Target, the hydrogenase maturation protease from Thermoprotei: MYEKINREDELVEILEKFIIPKKTAIIGLGNELRCDDAFGVLVTNALQKILPPHIGNCVKIVTASTNPEAFLDVFDSYENIIVLDTLAPSLNNKGLMATELDPEFMEEYRLTTHSVSLGKLISGKKTLLIGIYASCLDYEIKISLQTAKAMSMVIRSVYKSLLSRCNLIE

Starting minibinder: QDLDELILDVVARLVELAVEILPEDDDDPDLIDLDDQDKRDRLTDRASRYVEEVSDDPDDPETAERYLEAALAVMVAFFGPNQ

Modelled complex:
Amino acid sequence: MYEKINREDELVEILEKFIIPKKTAIIGLGNELRCDDAFGVLVTNALQKILPPHIGNCVKIVTASTNPEAFLDVFDSYENIIVLDTLAPSLNNKGLMATELDPEFMEEYRLTTHSVSLGKLISGKKTLLIGIYASCLDYEIKISLQTAKAMSMVIRSVYKSLLSRCNLIE
Amino acid sequence: QDLDELILDVVARLVELAVEILPEDDDDPDLIDLDDQDKRDRLTDRASRYVEEVSDDPDDPETAERYLEAALAVMVAFFGPNQ
């Protein structure tokens, strides 16, 4: 189930349906030294710093970078996994996308993990991929404007969804 | 104003501020240089001014301080730790 995300309210709706309080983890993947591949790392770092403390018991947020297997205990402890990652550049696909992953199908997507297929880590889990198609993967500490806009949208969407799902007063 | 709303506004504004400081090049994609100290300093300064503008006249100093802390946390997250 693949969805190109054009508006923040579309992503909020997806996240609200997917997040289960105390059973959801958000995993930031990527290499912050490789341009747009920093996307997932920067988003989870931002969320860890800006979310109110009471949200910390509602969702687990980790920045796994290029080594998600170091967080096996998190994958084991949570039923719903949100993966933030960068997708290989595409001439036909651009921007932000969201899809639920089938663990049996994961190895064909080739999420860029370096030592263990992500499929083994998410086996038996409900998993949502939020991905940005890279505009730049050079070895530079930069991000494209498209990726910065996607970061802003994802940070805001996750924030709003957690406020809604964790029974916060507005 | 609610702190959550301020944080969400600052996150949205950071993209706009980054566009203001990006170097223009006819043949290059629009890139935000996260390692250029001058650009980081300029973006941080403009983001801080934005927070001061939207904080208005808070009822007490504690509320104004919480606004500033939230905005600085967003800027640190966007640009990495300030050493």

All structures and effects on binding described here are computed estimates, and none has been tested by experiment.

D4F+L31H is predicted to be severely damaging. In the starting binder, D4 on helix 1 hydrogen-bonds to target Y159 and touches L163, while L31 on the strand lies against target K142 and S144. The mutant cannot be placed reliably on the target. Phenylalanine cannot make the aspartate's hydrogen bond and histidine is more polar than leucine, so either mutation could be responsible.

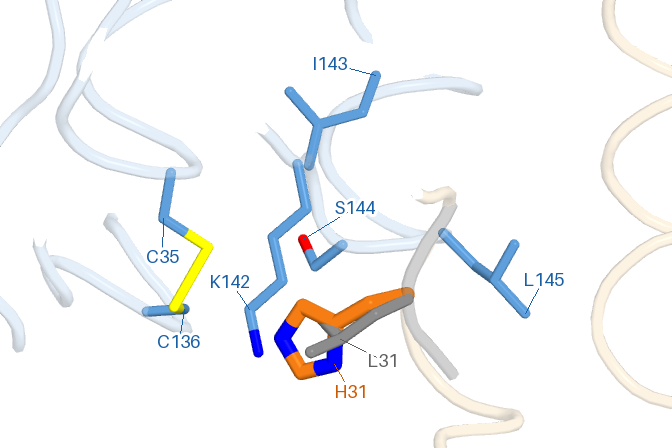
L31H, with the old side chain in gray, the new in orange, and target residues including C136, K142 and S144 in blue. These views use one predicted model apiece and draw its polar contacts as dashes; the description keeps to bonds found in a majority of the models.

With L8Q+A73S, predicted affinity decreases sharply. Binder L8 normally rests among target R156, Y159 and K160, and A73 on helix 3 meets target K49. No dependable binding mode emerges for this design. Both mutations add polarity, and glutamine probably fits less well than leucine against the tyrosine ring and the aliphatic stems of the basic residues.

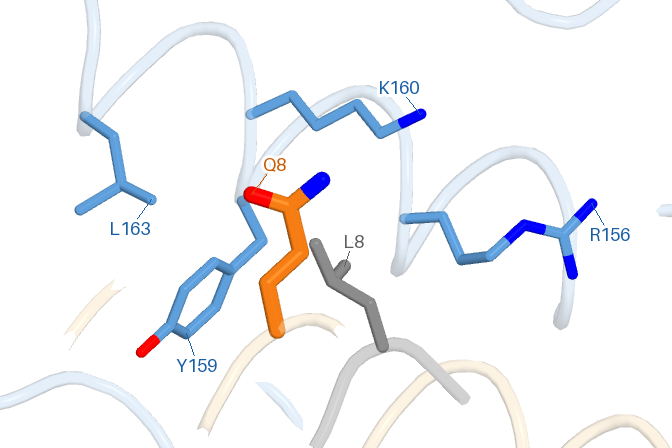
L8Q beside target R156, Y159, K160 and L163.

I7A+L8K is computed to be highly unfavorable, and the binder's position becomes uncertain. Alanine shortens a side chain that reaches target I50 and Y159, while lysine brings positive charge toward target R156 and K160. Lost hydrophobic contact and charge repulsion are both plausible causes.

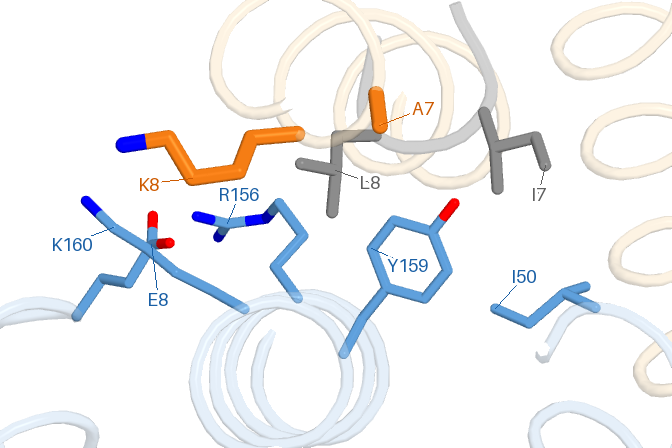
I7A+L8K with target I50, R156, Y159 and K160.

V11M+L31F is predicted to destabilize the complex. On helix 1, M11 reaches target I50 but gives up valine's contact and backbone hydrogen bond with target S152, and binder I7 loses I50. F31 extends the strand's contacts to target C35, C136 and I143. The disturbance along helix 1 may outweigh whatever the ring adds.

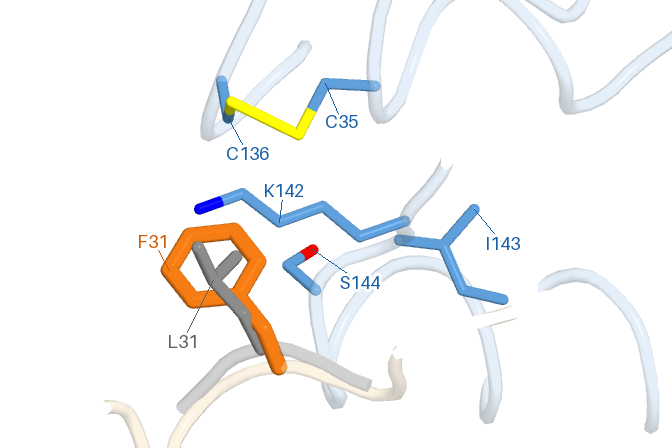
L31F among target C35, C136 and K142 to S144.

L31M+A77T is predicted to be tolerated, with essentially no change, so the starting binder remains the parent sequence. M31 adds target C136 and I143 to leucine's contacts. On helix 3, T77 keeps alanine's contact with target A46, touches N45 and hydrogen-bonds to K49, while binder V76 loses K49. The new contacts bring no net predicted benefit.

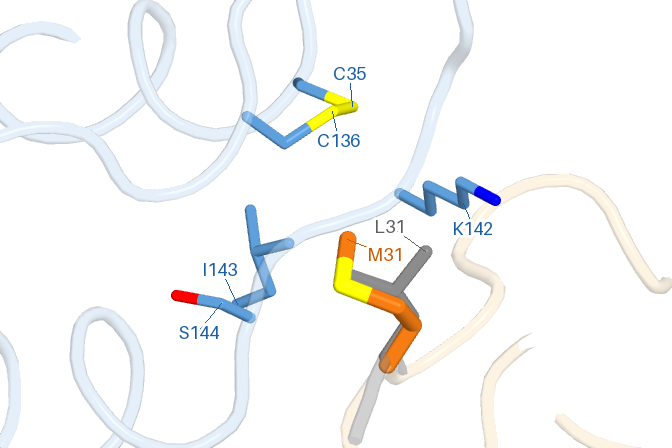
L31M near target C136, K142, I143 and S144.

L8D+A12E is computed to be very unfavorable and yields no trustworthy arrangement of the complex. Both original residues touch target R156, so acids might seem a natural match. However, aspartate removes the nonpolar surface that L8 offers target R156, Y159 and K160, and charge attraction apparently cannot compensate.

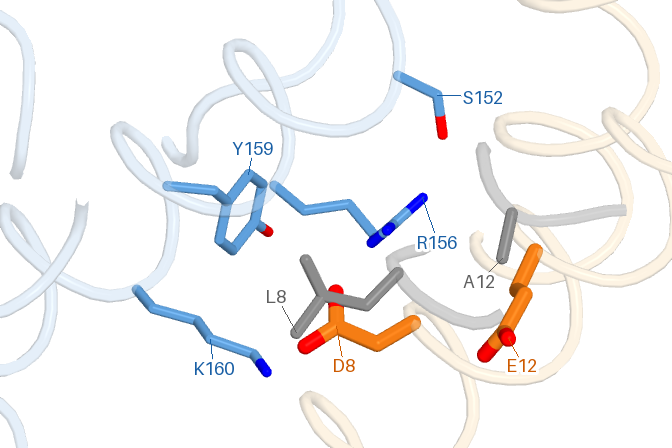
L8D+A12E overlaid on the parent's pose, with target S152, R156, Y159 and K160.

For I32P+F78Y, predicted affinity decreases steeply, and the binding geometry is unresolved. Binder I32 pairs with target I143 through a backbone hydrogen bond, and proline, which lacks an amide hydrogen, probably disrupts this strand pairing. Tyrosine also adds a hydroxyl to F78, a helix 3 residue that contacts the nonpolar target M151.

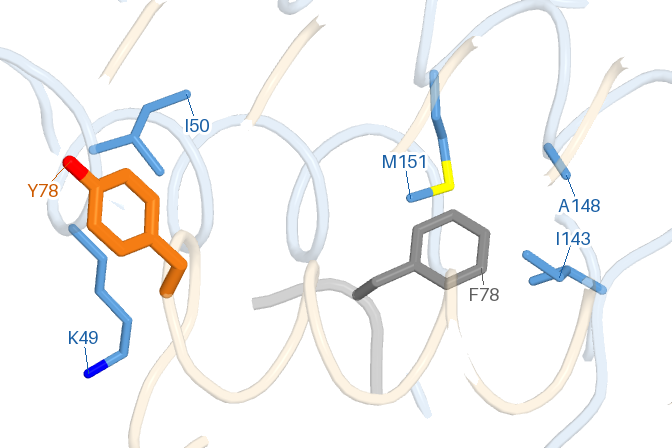
F78Y overlaid on the parent's pose, near target I143, A148 and M151.

A73G+A77L is predicted to be advantageous and becomes the parent sequence. Where A77 meets only target A46, L77 also reaches L42, M151 and I155. G73 trades alanine's contact with target K49 for glancing approaches to A46, K49 and I50. Filling the hydrophobic patch is the likelier source of the gain, though glycine may help by making room. Elsewhere, binder I7 loses target I50, and V11 loses its hydrogen bond to target S152.

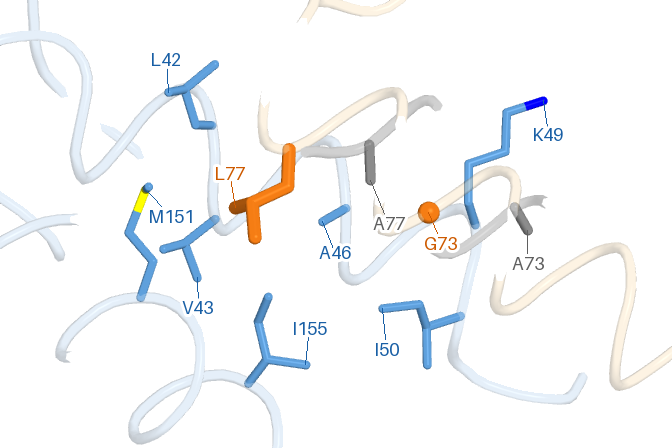
A73G+A77L facing target L42, A46, K49, M151 and I155.

I32F+K39F is predicted to stabilize the complex, and both mutations are carried forward. F32 retains the backbone bond to target I143 and the contacts with I143 and L145, and its ring adds A148. Position 39 on helix 2 has no persistent target contact before or after, so any contribution from it is presumably indirect. The interactions that binder I7 and V11 had lost return, although V19 slips away from target L145.

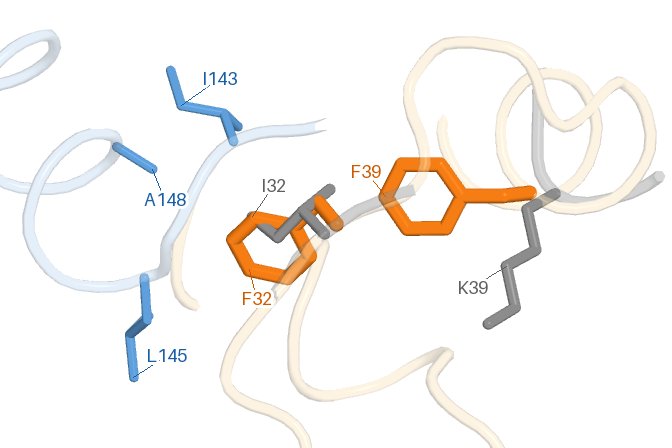
I32F+K39F with target I143, L145 and A148.

L8I+L31K+L34W+D35Q is computed to be strongly unfavorable, leaving no reliable model of the complex. In the parent sequence, loop residues L34 and D35 both touch target I141, with L34 also bonding to its backbone. Tryptophan may crowd this loop, K31 may repel target K142, and the branching of I8 may not suit leucine's site. These possibilities cannot be separated.

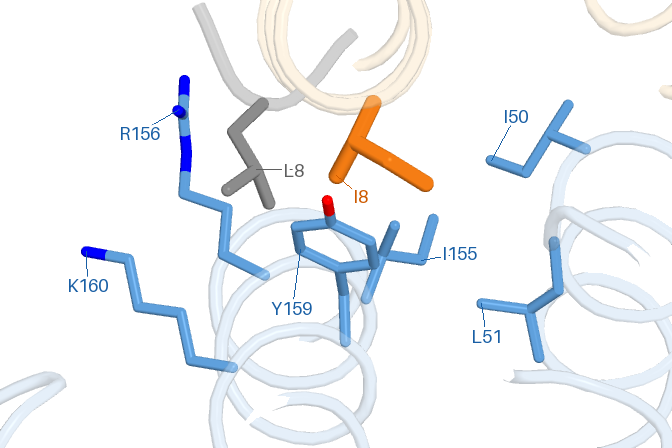
L8I near target I155, R156, Y159 and K160.

With A12D+L31Y+A70K+L77I, predicted affinity increases, making this the new parent sequence. D12 adds a salt bridge to alanine's contact with target R156, this time with binder L8 intact. Y31 keeps target C136, K142 and S144 and gains C35 and I143. Whereas A70 only grazes target I50, K70 hydrogen-bonds to the backbone of K49 and L51, at a helix end where free carbonyls can accept a lysine's protons. Position 77 shifts from target N45, A46 and K49, its neighbors in the latest parent model, to L42 and M151, while binder F78 loses M151. Any of the four mutations may contribute.

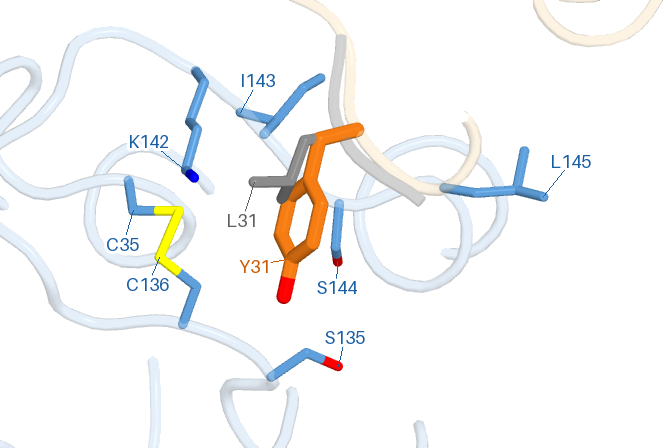
L31Y against target C35, C136 and K142 to S144.

D4Y+L8E+D30M+V74M is predicted to destabilize the complex greatly. Y4 still touches target Y159 but loses the hydrogen bond and the L163 contact. Binder E8 forfeits leucine's contacts and lies near the target's own E8, a like charge. Loop residue M30 keeps the backbone bond to target L145 and now leans on that residue, and M74 on helix 3 settles against target I50. These additions seem too little to offset the losses on helix 1 and the disappearance of binder K70's hydrogen bonds.

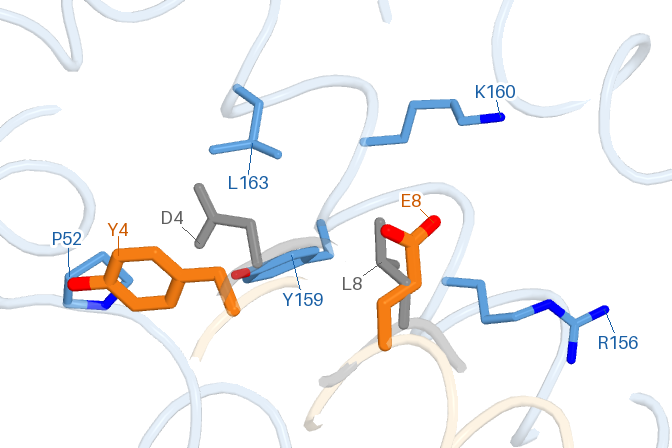
D4Y+L8E beside target R156, Y159, K160 and L163.

D28Q+F32W+V74W+Q83A is predicted to be highly damaging. W32 reproduces phenylalanine's contacts, and W74 presses on target A46, I50 and I155, which valine only skims. In the loops, Q28 brushes target L145 and position 83 remains without steady contact. Binder K70 again loses its bonds to the target backbone, and P81 loses target E32. The bulk at position 74 may displace helix 3.

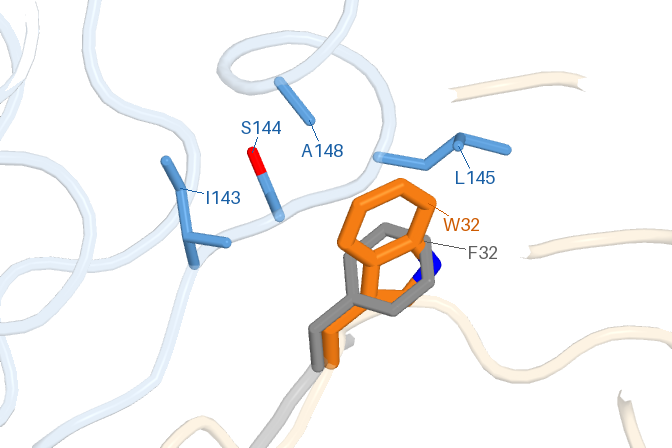
F32W next to target I143, S144, L145 and A148.

Predicted affinity decreases markedly with D4N+I7L+F32L+D33N. N4 and L7 preserve the earlier contacts, including the hydrogen bond to target Y159, and N33 stays at the fringe of target I141 and K142. L32 keeps the strand pairing but no longer covers target I143 or A148, and binder K70's hydrogen bonds are lost. The missing ring may matter, though such conservative mutations only partly explain so large a drop.

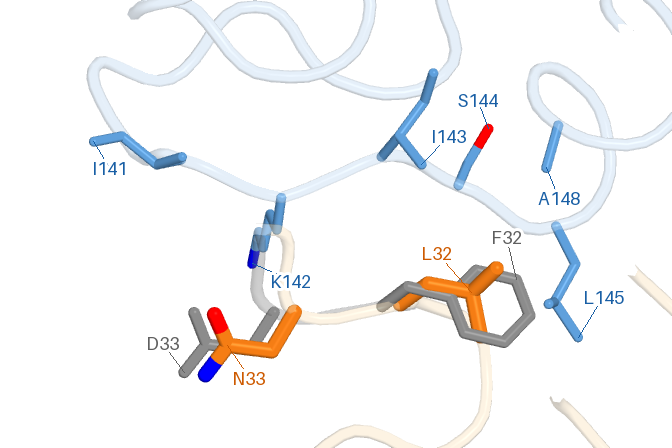
F32L+D33N along target I141 to L145 and A148.

I7T+V19I is computed to be unfavorable. T7 still touches target I50 and Y159, but a smaller, polar side chain probably suits them less well. Position 19 on helix 1 remains marginal to target L145. Binder K70 switches its hydrogen bonding to the backbone of target I50, and I77 exchanges target L42 for I155.

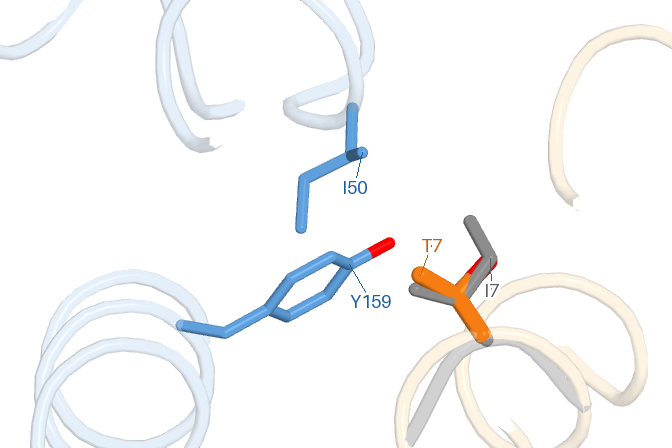
I7T with target I50 and Y159.

V11I+D35V is predicted to be very damaging. I11 keeps valine's interactions with target S152, I155 and R156, and V35 touches target I141 as aspartate does, so the local contacts do not explain the result. Farther away, binder K70 loses its hydrogen bonds and I77 loses target L42, which suggests a shift in how the binder sits.

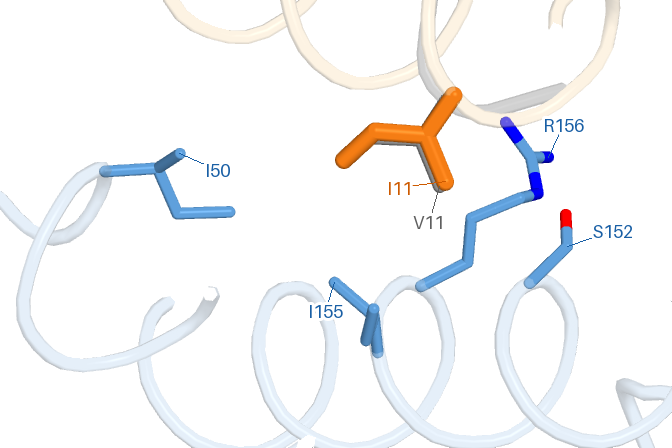
V11I among target I50, S152, I155 and R156.

The best design overall carries A12D+L31Y+I32F+K39F+A70K+A73G+A77I relative to the start. Its interface is modeled with confidence, and its predicted affinity is much higher.

Final sequence: QDLDELILDVVDRLVELAVEILPEDDDDPDYFDLDDQDFRDRLTDRASRYVEEVSDDPDDPETAERYLEKALGVMVIFFGPNQ

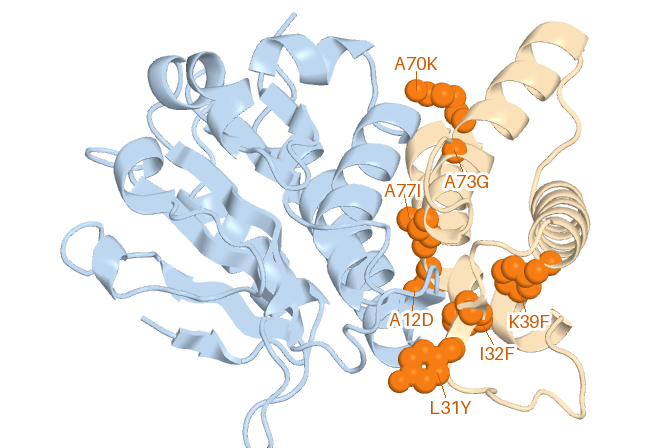
The final complex, with the target in pale blue, the binder in pale orange and side chains that differ from the start as orange spheres.

The predictions favor a binder that engages this target through helix 1, the strand and helix 3, although every design combines mutations and individual preferences are therefore inferred. On helix 1, they favor a hydrogen-bonding D4 toward target Y159, aliphatic I7, L8 and V11 against target I50 and the helix spanning S152 to K160, and an acid at position 12 for target R156. Every design that replaces binder L8 fares far worse, even those offering an acid to its basic neighbors.

Along the strand, the models favor backbone pairing of binder positions 30, 32 and 34 with target L145, I143 and I141, together with tyrosine at 31 and phenylalanine at 32. On helix 3, they favor leucine or isoleucine at 77 toward target L42 and M151, small residues at 73 and 74, and lysine at 70 to reach the backbone of target K49 and L51. The changes to avoid, on these predictions, are proline in the strand, polar or shortened side chains at 7 and 8, and extra bulk at 11 or 74, even where it adds contacts.